# Minibinder variants against a cyclic-phosphate processing Receiver domain

The target is the Cyclic-phosphate processing Receiver domain-containing protein from Actinomycetes.

Target sequence: MMVSVLTVLVDDLRSFTDGRAALVARTSADAVTLLGRHRHDHIDELWLDHDLGGTDTIWPVVTLLEQAAFDGTPFDIGAVLIHSANPPGAIRLNQTLRRWGYRVRAVPGSPAVGYR

Starting binder sequence: MMTVKEGIELLRELFPGDKEARQLFFVFFRAVLEELGSMDDELSPETAEEFRRMVREYAKKKGQ

All structures and binding outcomes described here are computational predictions, not measurements.

Candidate 1. With I8T in helix 1 and K19P and R22H in helix 2, the binder ranks better than the start. H22 keeps the arginine's packing against target F70 and adds a hydrogen bond to target D71. T8 still touches target F70, while position 19 has no lasting contact before or after. The hydrogen bond may explain the gain, though no mutation is isolated. All three carry forward.

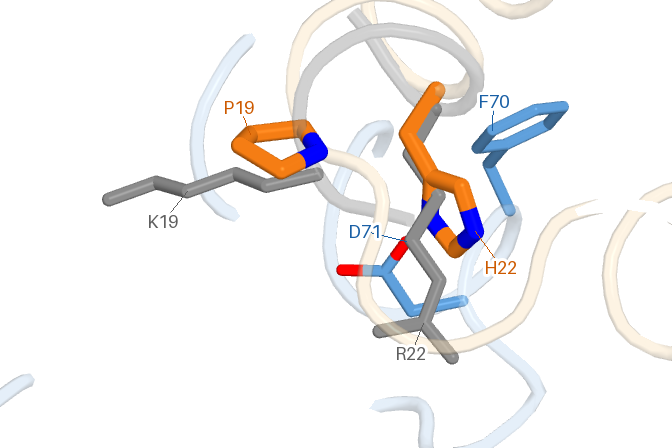
Binder mutations R22H and K19P with target F70 and D71, showing old side chains in gray, new ones in orange and target residues in blue. Only one of the repeated predictions is pictured each time, with dashes for its possible hydrogen bonds; some don't hold up in repeat predictions, and the text doesn't count them.

Candidate 2. F25S, F26W and F29L, all in helix 2, rank far worse than the best design so far, with no reliable binding pose. Binder F26 normally lies against target E66, Q67, F70 and W100, while F29 meets target F70 and F25 grazes it. Resizing these aromatic side chains may spoil their fit.

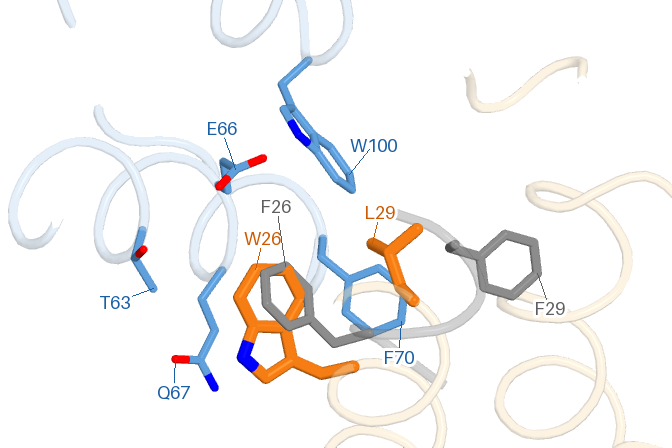
Binder mutations F26W and F29L with target T63, E66, Q67, F70 and W100.

Candidate 3. T8K and L11I in helix 1, with F29R in helix 2, sharply decrease predicted affinity. All three replaced residues touch target F70, and the variant cannot be placed confidently. Charged side chains are probably poor partners for that nonpolar ring.

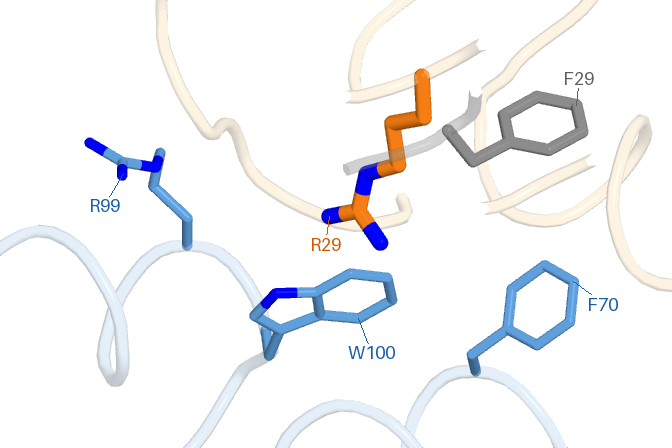
Binder mutation F29R, overlaid on the earlier pose, with target F70, R99 and W100.

Candidate 4. The binder carrying E13K, E34Y and M39P is predicted to bind far worse, and its placement is uncertain. Beforehand, E13 in helix 1 has no stable contact, E34 in helix 2 meets target R99, and loop residue M39 rests on target W100. Proline may distort the loop, and losing glutamate's charge near the arginine could add to the cost.

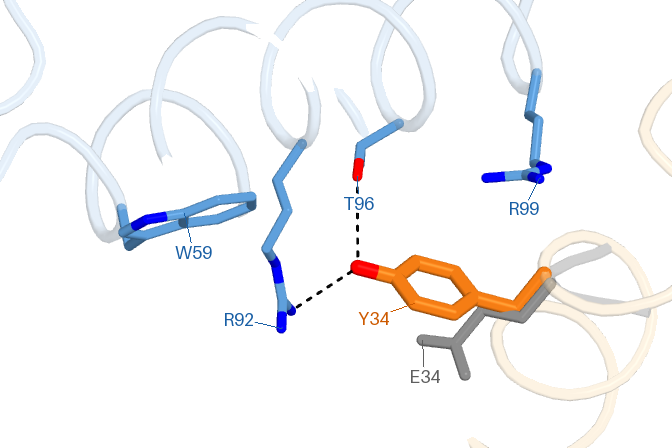
Binder mutation E34Y with target W59, R92, T96 and R99.

Candidate 5. F25I, L33Y and M39Q together rank far worse, leaving no dependable pose. Binder F25 only brushes target F70, but L33 in helix 2 and M39 both cover target W100. A bulky tyrosine and a polar glutamine may suit that indole less than the nonpolar chains they replace.

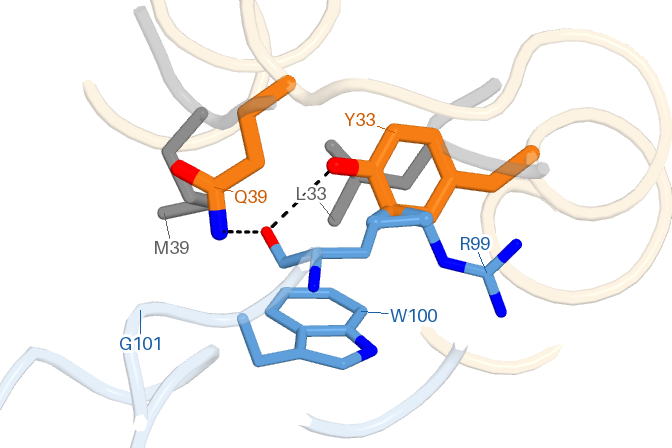
Binder mutations L33Y and M39Q with target R99, W100 and G101.

Candidate 6. Predicted affinity decreases steeply with T8V, F26Y and L33Y. The original residues contact target F70, W100 or both, and the new contacts cannot be assigned. Valine is close to threonine in size, so crowding or buried hydroxyls from the tyrosines seem the likelier cause.

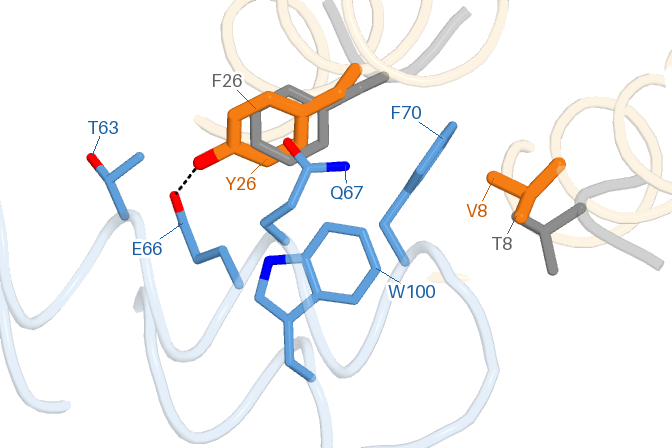
Binder mutations F26Y and T8V with target T63, E66, Q67, F70 and W100.

Candidate 7. Combining F29I, R30L and M39F gives a binder that ranks far worse, with no trustworthy pose. In the best design so far, F29 meets target F70, M39 meets target W100, and R30 in helix 2 skims target E66 and W100. Every replacement is hydrophobic, which suggests that nonpolar character alone is not enough.

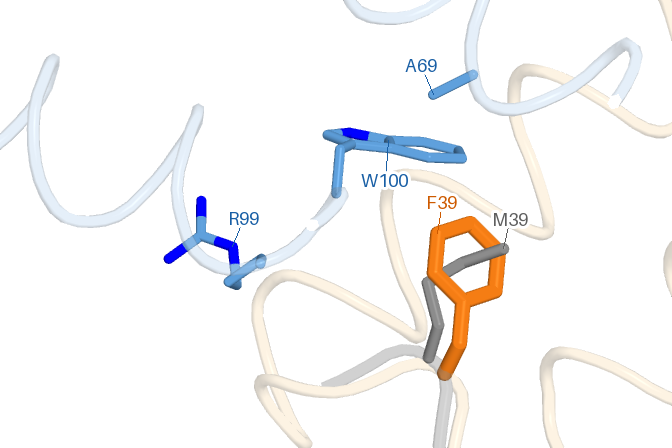
Binder mutation M39F, overlaid on the earlier pose, with target A69, R99 and W100.

Candidate 8. L11T in helix 1 and D41A in a loop increase predicted affinity. The smaller T11 retains contact with target F70, and position 41 has no steady partner in either form. Elsewhere, binder R12 now reaches target G72, and binder R30 forms a salt bridge with target E66. A small shift in seating may be responsible, arising from either mutation. Both carry forward.

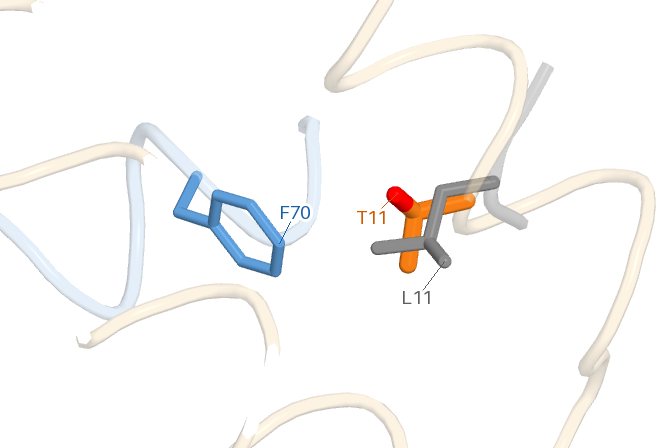
Binder mutation L11T with target F70.

Candidate 9. T8I alone, restoring the starting residue, is predicted to bind better. Threonine touches only target F70, whereas isoleucine also reaches target W100, and binder R12 gains a hydrogen bond to the backbone of target A69. The larger, wholly nonpolar side chain appears well suited to spanning the rings. This becomes the best design so far.

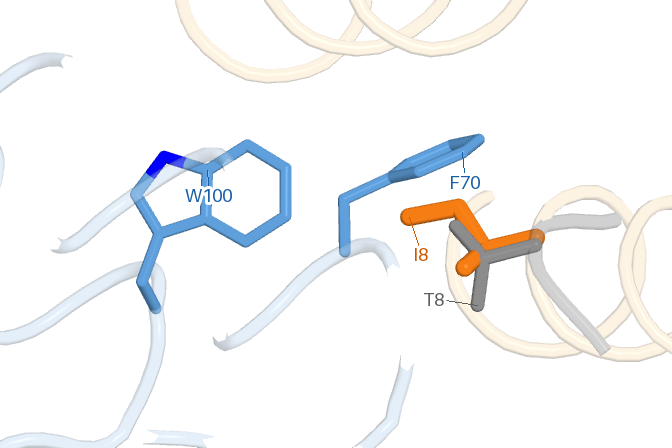
Binder mutation T8I with target F70 and W100.

Candidate 10. R12V, H22R and R30Y rank far worse, and the modelled complex is unreliable. Valine cannot make the hydrogen bonds that R12 sends from helix 1 to the backbone of target A69 and F70. The other mutations replace the histidine bonded to target D71 and remove a positive charge beside target E66. Any of these could contribute.

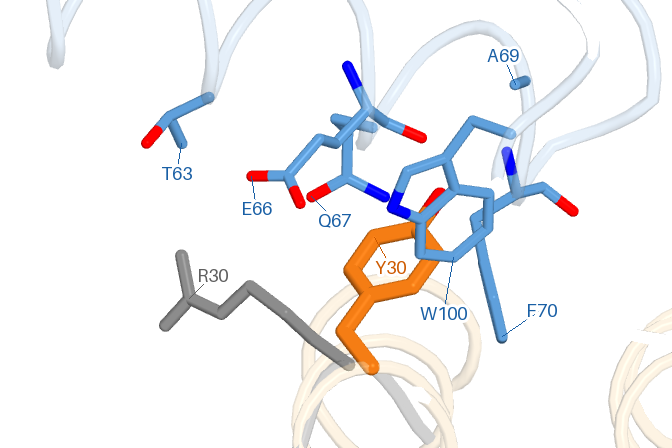
Binder mutation R30Y, overlaid on the earlier pose, with target residues including E66, F70 and W100.

Candidate 11. With F26L alone, predicted affinity decreases. Leucine keeps the contacts with target E66, Q67, F70 and W100 but loses target T63, while binder F25 settles against target F70. The smaller side chain seems to fill this site less completely than a phenyl ring, and F26 stays.

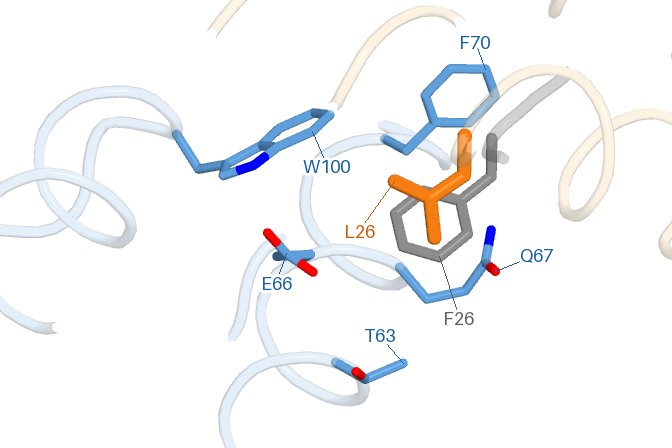
Binder mutation F26L with target T63, E66, Q67, F70 and W100.

Candidate 12. The single mutation H22F is predicted to bind far worse. Phenylalanine lies against target Q67, F70 and D71 but cannot make histidine's hydrogen bond to the aspartate. Binder T11 also loses target F70, and R12 loses its bond to the target A69 backbone. A nonpolar ring beside the carboxylate probably costs more than the added packing returns.

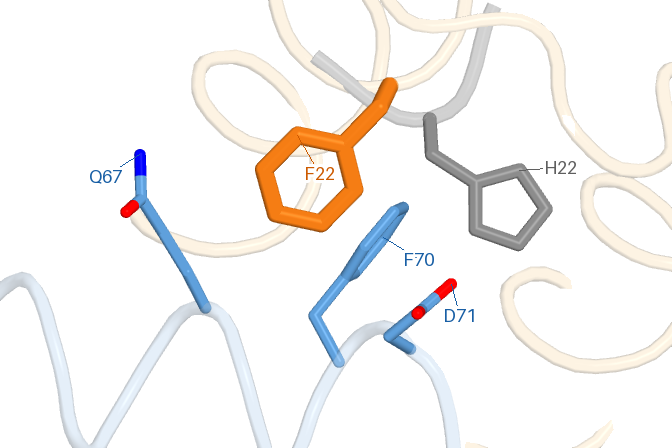
Binder mutation H22F with target Q67, F70 and D71.

Candidate 13. H22K with E34L ranks worse. K22 forms a salt bridge with target D71. Where E34 only grazes target R99, L34 contacts target T96 and R99 and makes a backbone hydrogen bond to the latter. Binder R30 also reaches target W100. However, T11 loses target F70, and R12 loses target A69 and G72. These helix 1 losses, largely shared with candidate 12, may outweigh the gains.

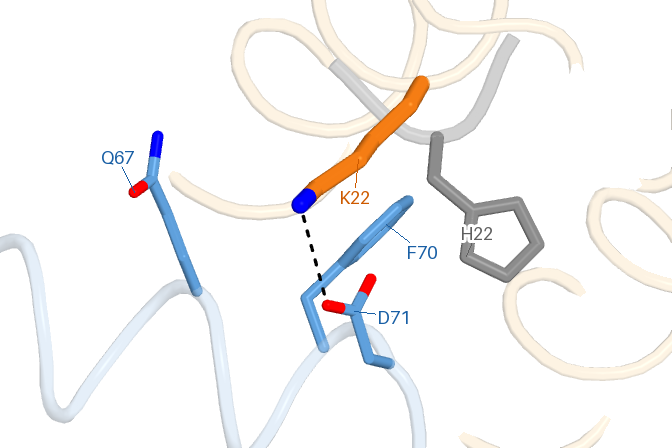
Binder mutation H22K with target Q67, F70 and D71.

Candidate 14. F26I and R30M bring a large decrease in predicted affinity, and no clear pose emerges. A branched chain replaces the ring lying between target T63, F70 and W100, and a neutral chain replaces the arginine beside target E66. Poorer fit and lost charge pairing are both plausible.

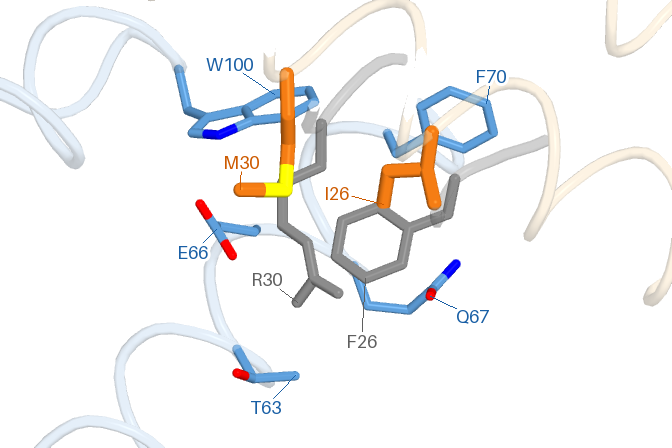
Binder mutations F26I and R30M with target T63, E66, Q67, F70 and W100.

Candidate 15. The binder with I8E, F26Y and R30V ranks far worse, its position unresolved. Glutamate puts a charge where I8 spans target F70 and W100, tyrosine adds a hydroxyl to the closely surrounded F26 ring, and valine cannot pair with target E66 as arginine can. Their effects cannot be separated.

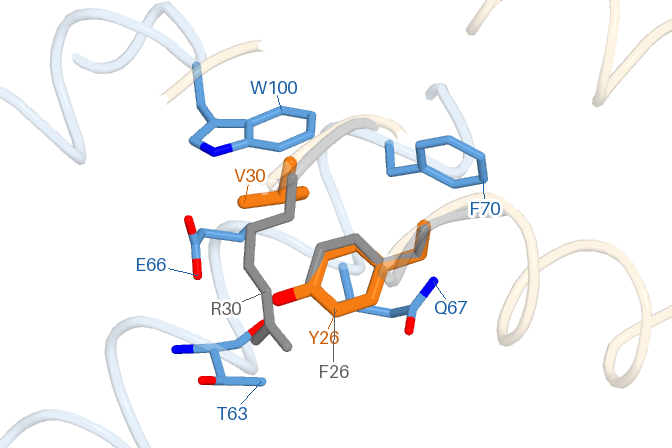
Binder mutations F26Y and R30V, overlaid on the earlier pose, with target T63, E66, Q67, F70 and W100.

Candidate 16. R12E in helix 1 with Q23F in helix 2 is predicted to bind far worse. E12 keeps none of arginine's contacts with target A69 through G72, although binder E34 gains packing against target R99. Position 23 only brushes target Q67 either way. The charge reversal is the likelier cause, since glutamate cannot donate hydrogen bonds to backbone carbonyls and may repel target D71.

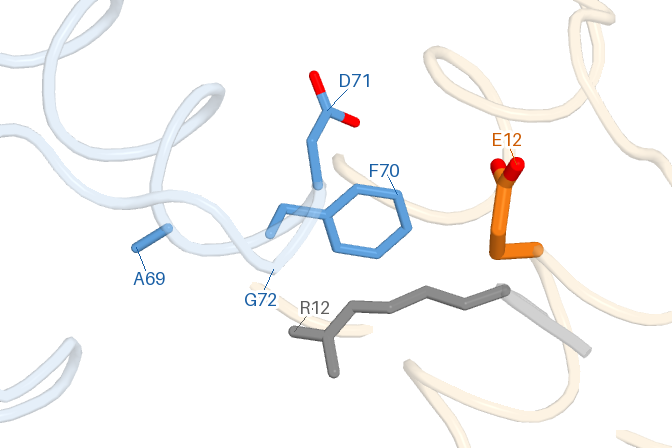
Binder mutation R12E with target A69, F70, D71 and G72.

Candidate 17. Predicted affinity decreases greatly with F26N and F29M, and the binder has no convincing placement. Both original rings press on target F70. A small, polar asparagine and a flexible methionine probably cannot reproduce their broad nonpolar surface.

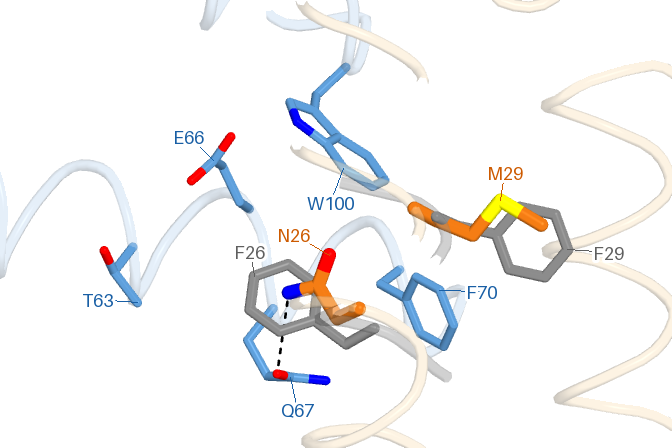
Binder mutations F26N and F29M with target T63, E66, Q67, F70 and W100.

The best design overall is candidate 9. It differs from the start by L11T, K19P, R22H and D41A, ranks far better, and has a confidently predicted interface.

Final binder sequence: MMTVKEGIELTRELFPGDPEAHQLFFVFFRAVLEELGSMDAELSPETAEEFRRMVREYAKKKGQ

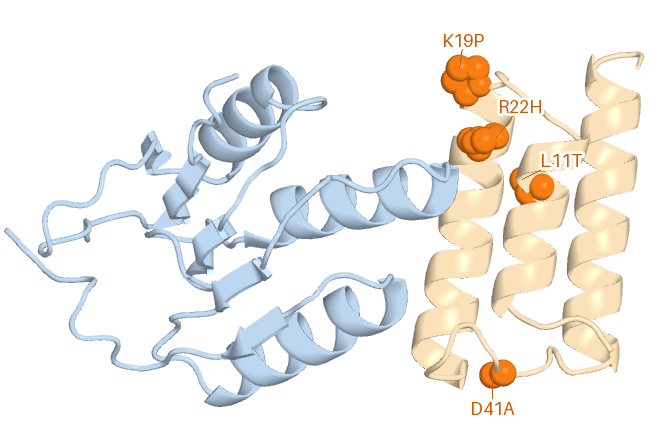
The whole final complex, with the target in pale blue, the binder in pale orange and side chains that differ from the start as orange spheres.

The predictions favor a binder that surrounds target F70 and W100 with well-fitted, mostly nonpolar side chains. Single mutations support isoleucine over threonine at binder position 8 and phenylalanine over leucine at 26. Binder T11 and F29 on target F70, and L33 and M39 on target W100, complete the patch, though these positions are varied only in combinations.

Around that patch, the predictions favor binder H22 for its hydrogen bond to target D71 and, on less direct evidence, R12 for the backbone of target A69 and F70 and R30 beside target E66. They argue against phenylalanine at binder position 22 and against combinations that make 12 acidic, put charge at 8 or 29, or reshape 26, 29, 33 or 39. Extra contacts elsewhere appear not to help when helix 1 loosens its hold on the target.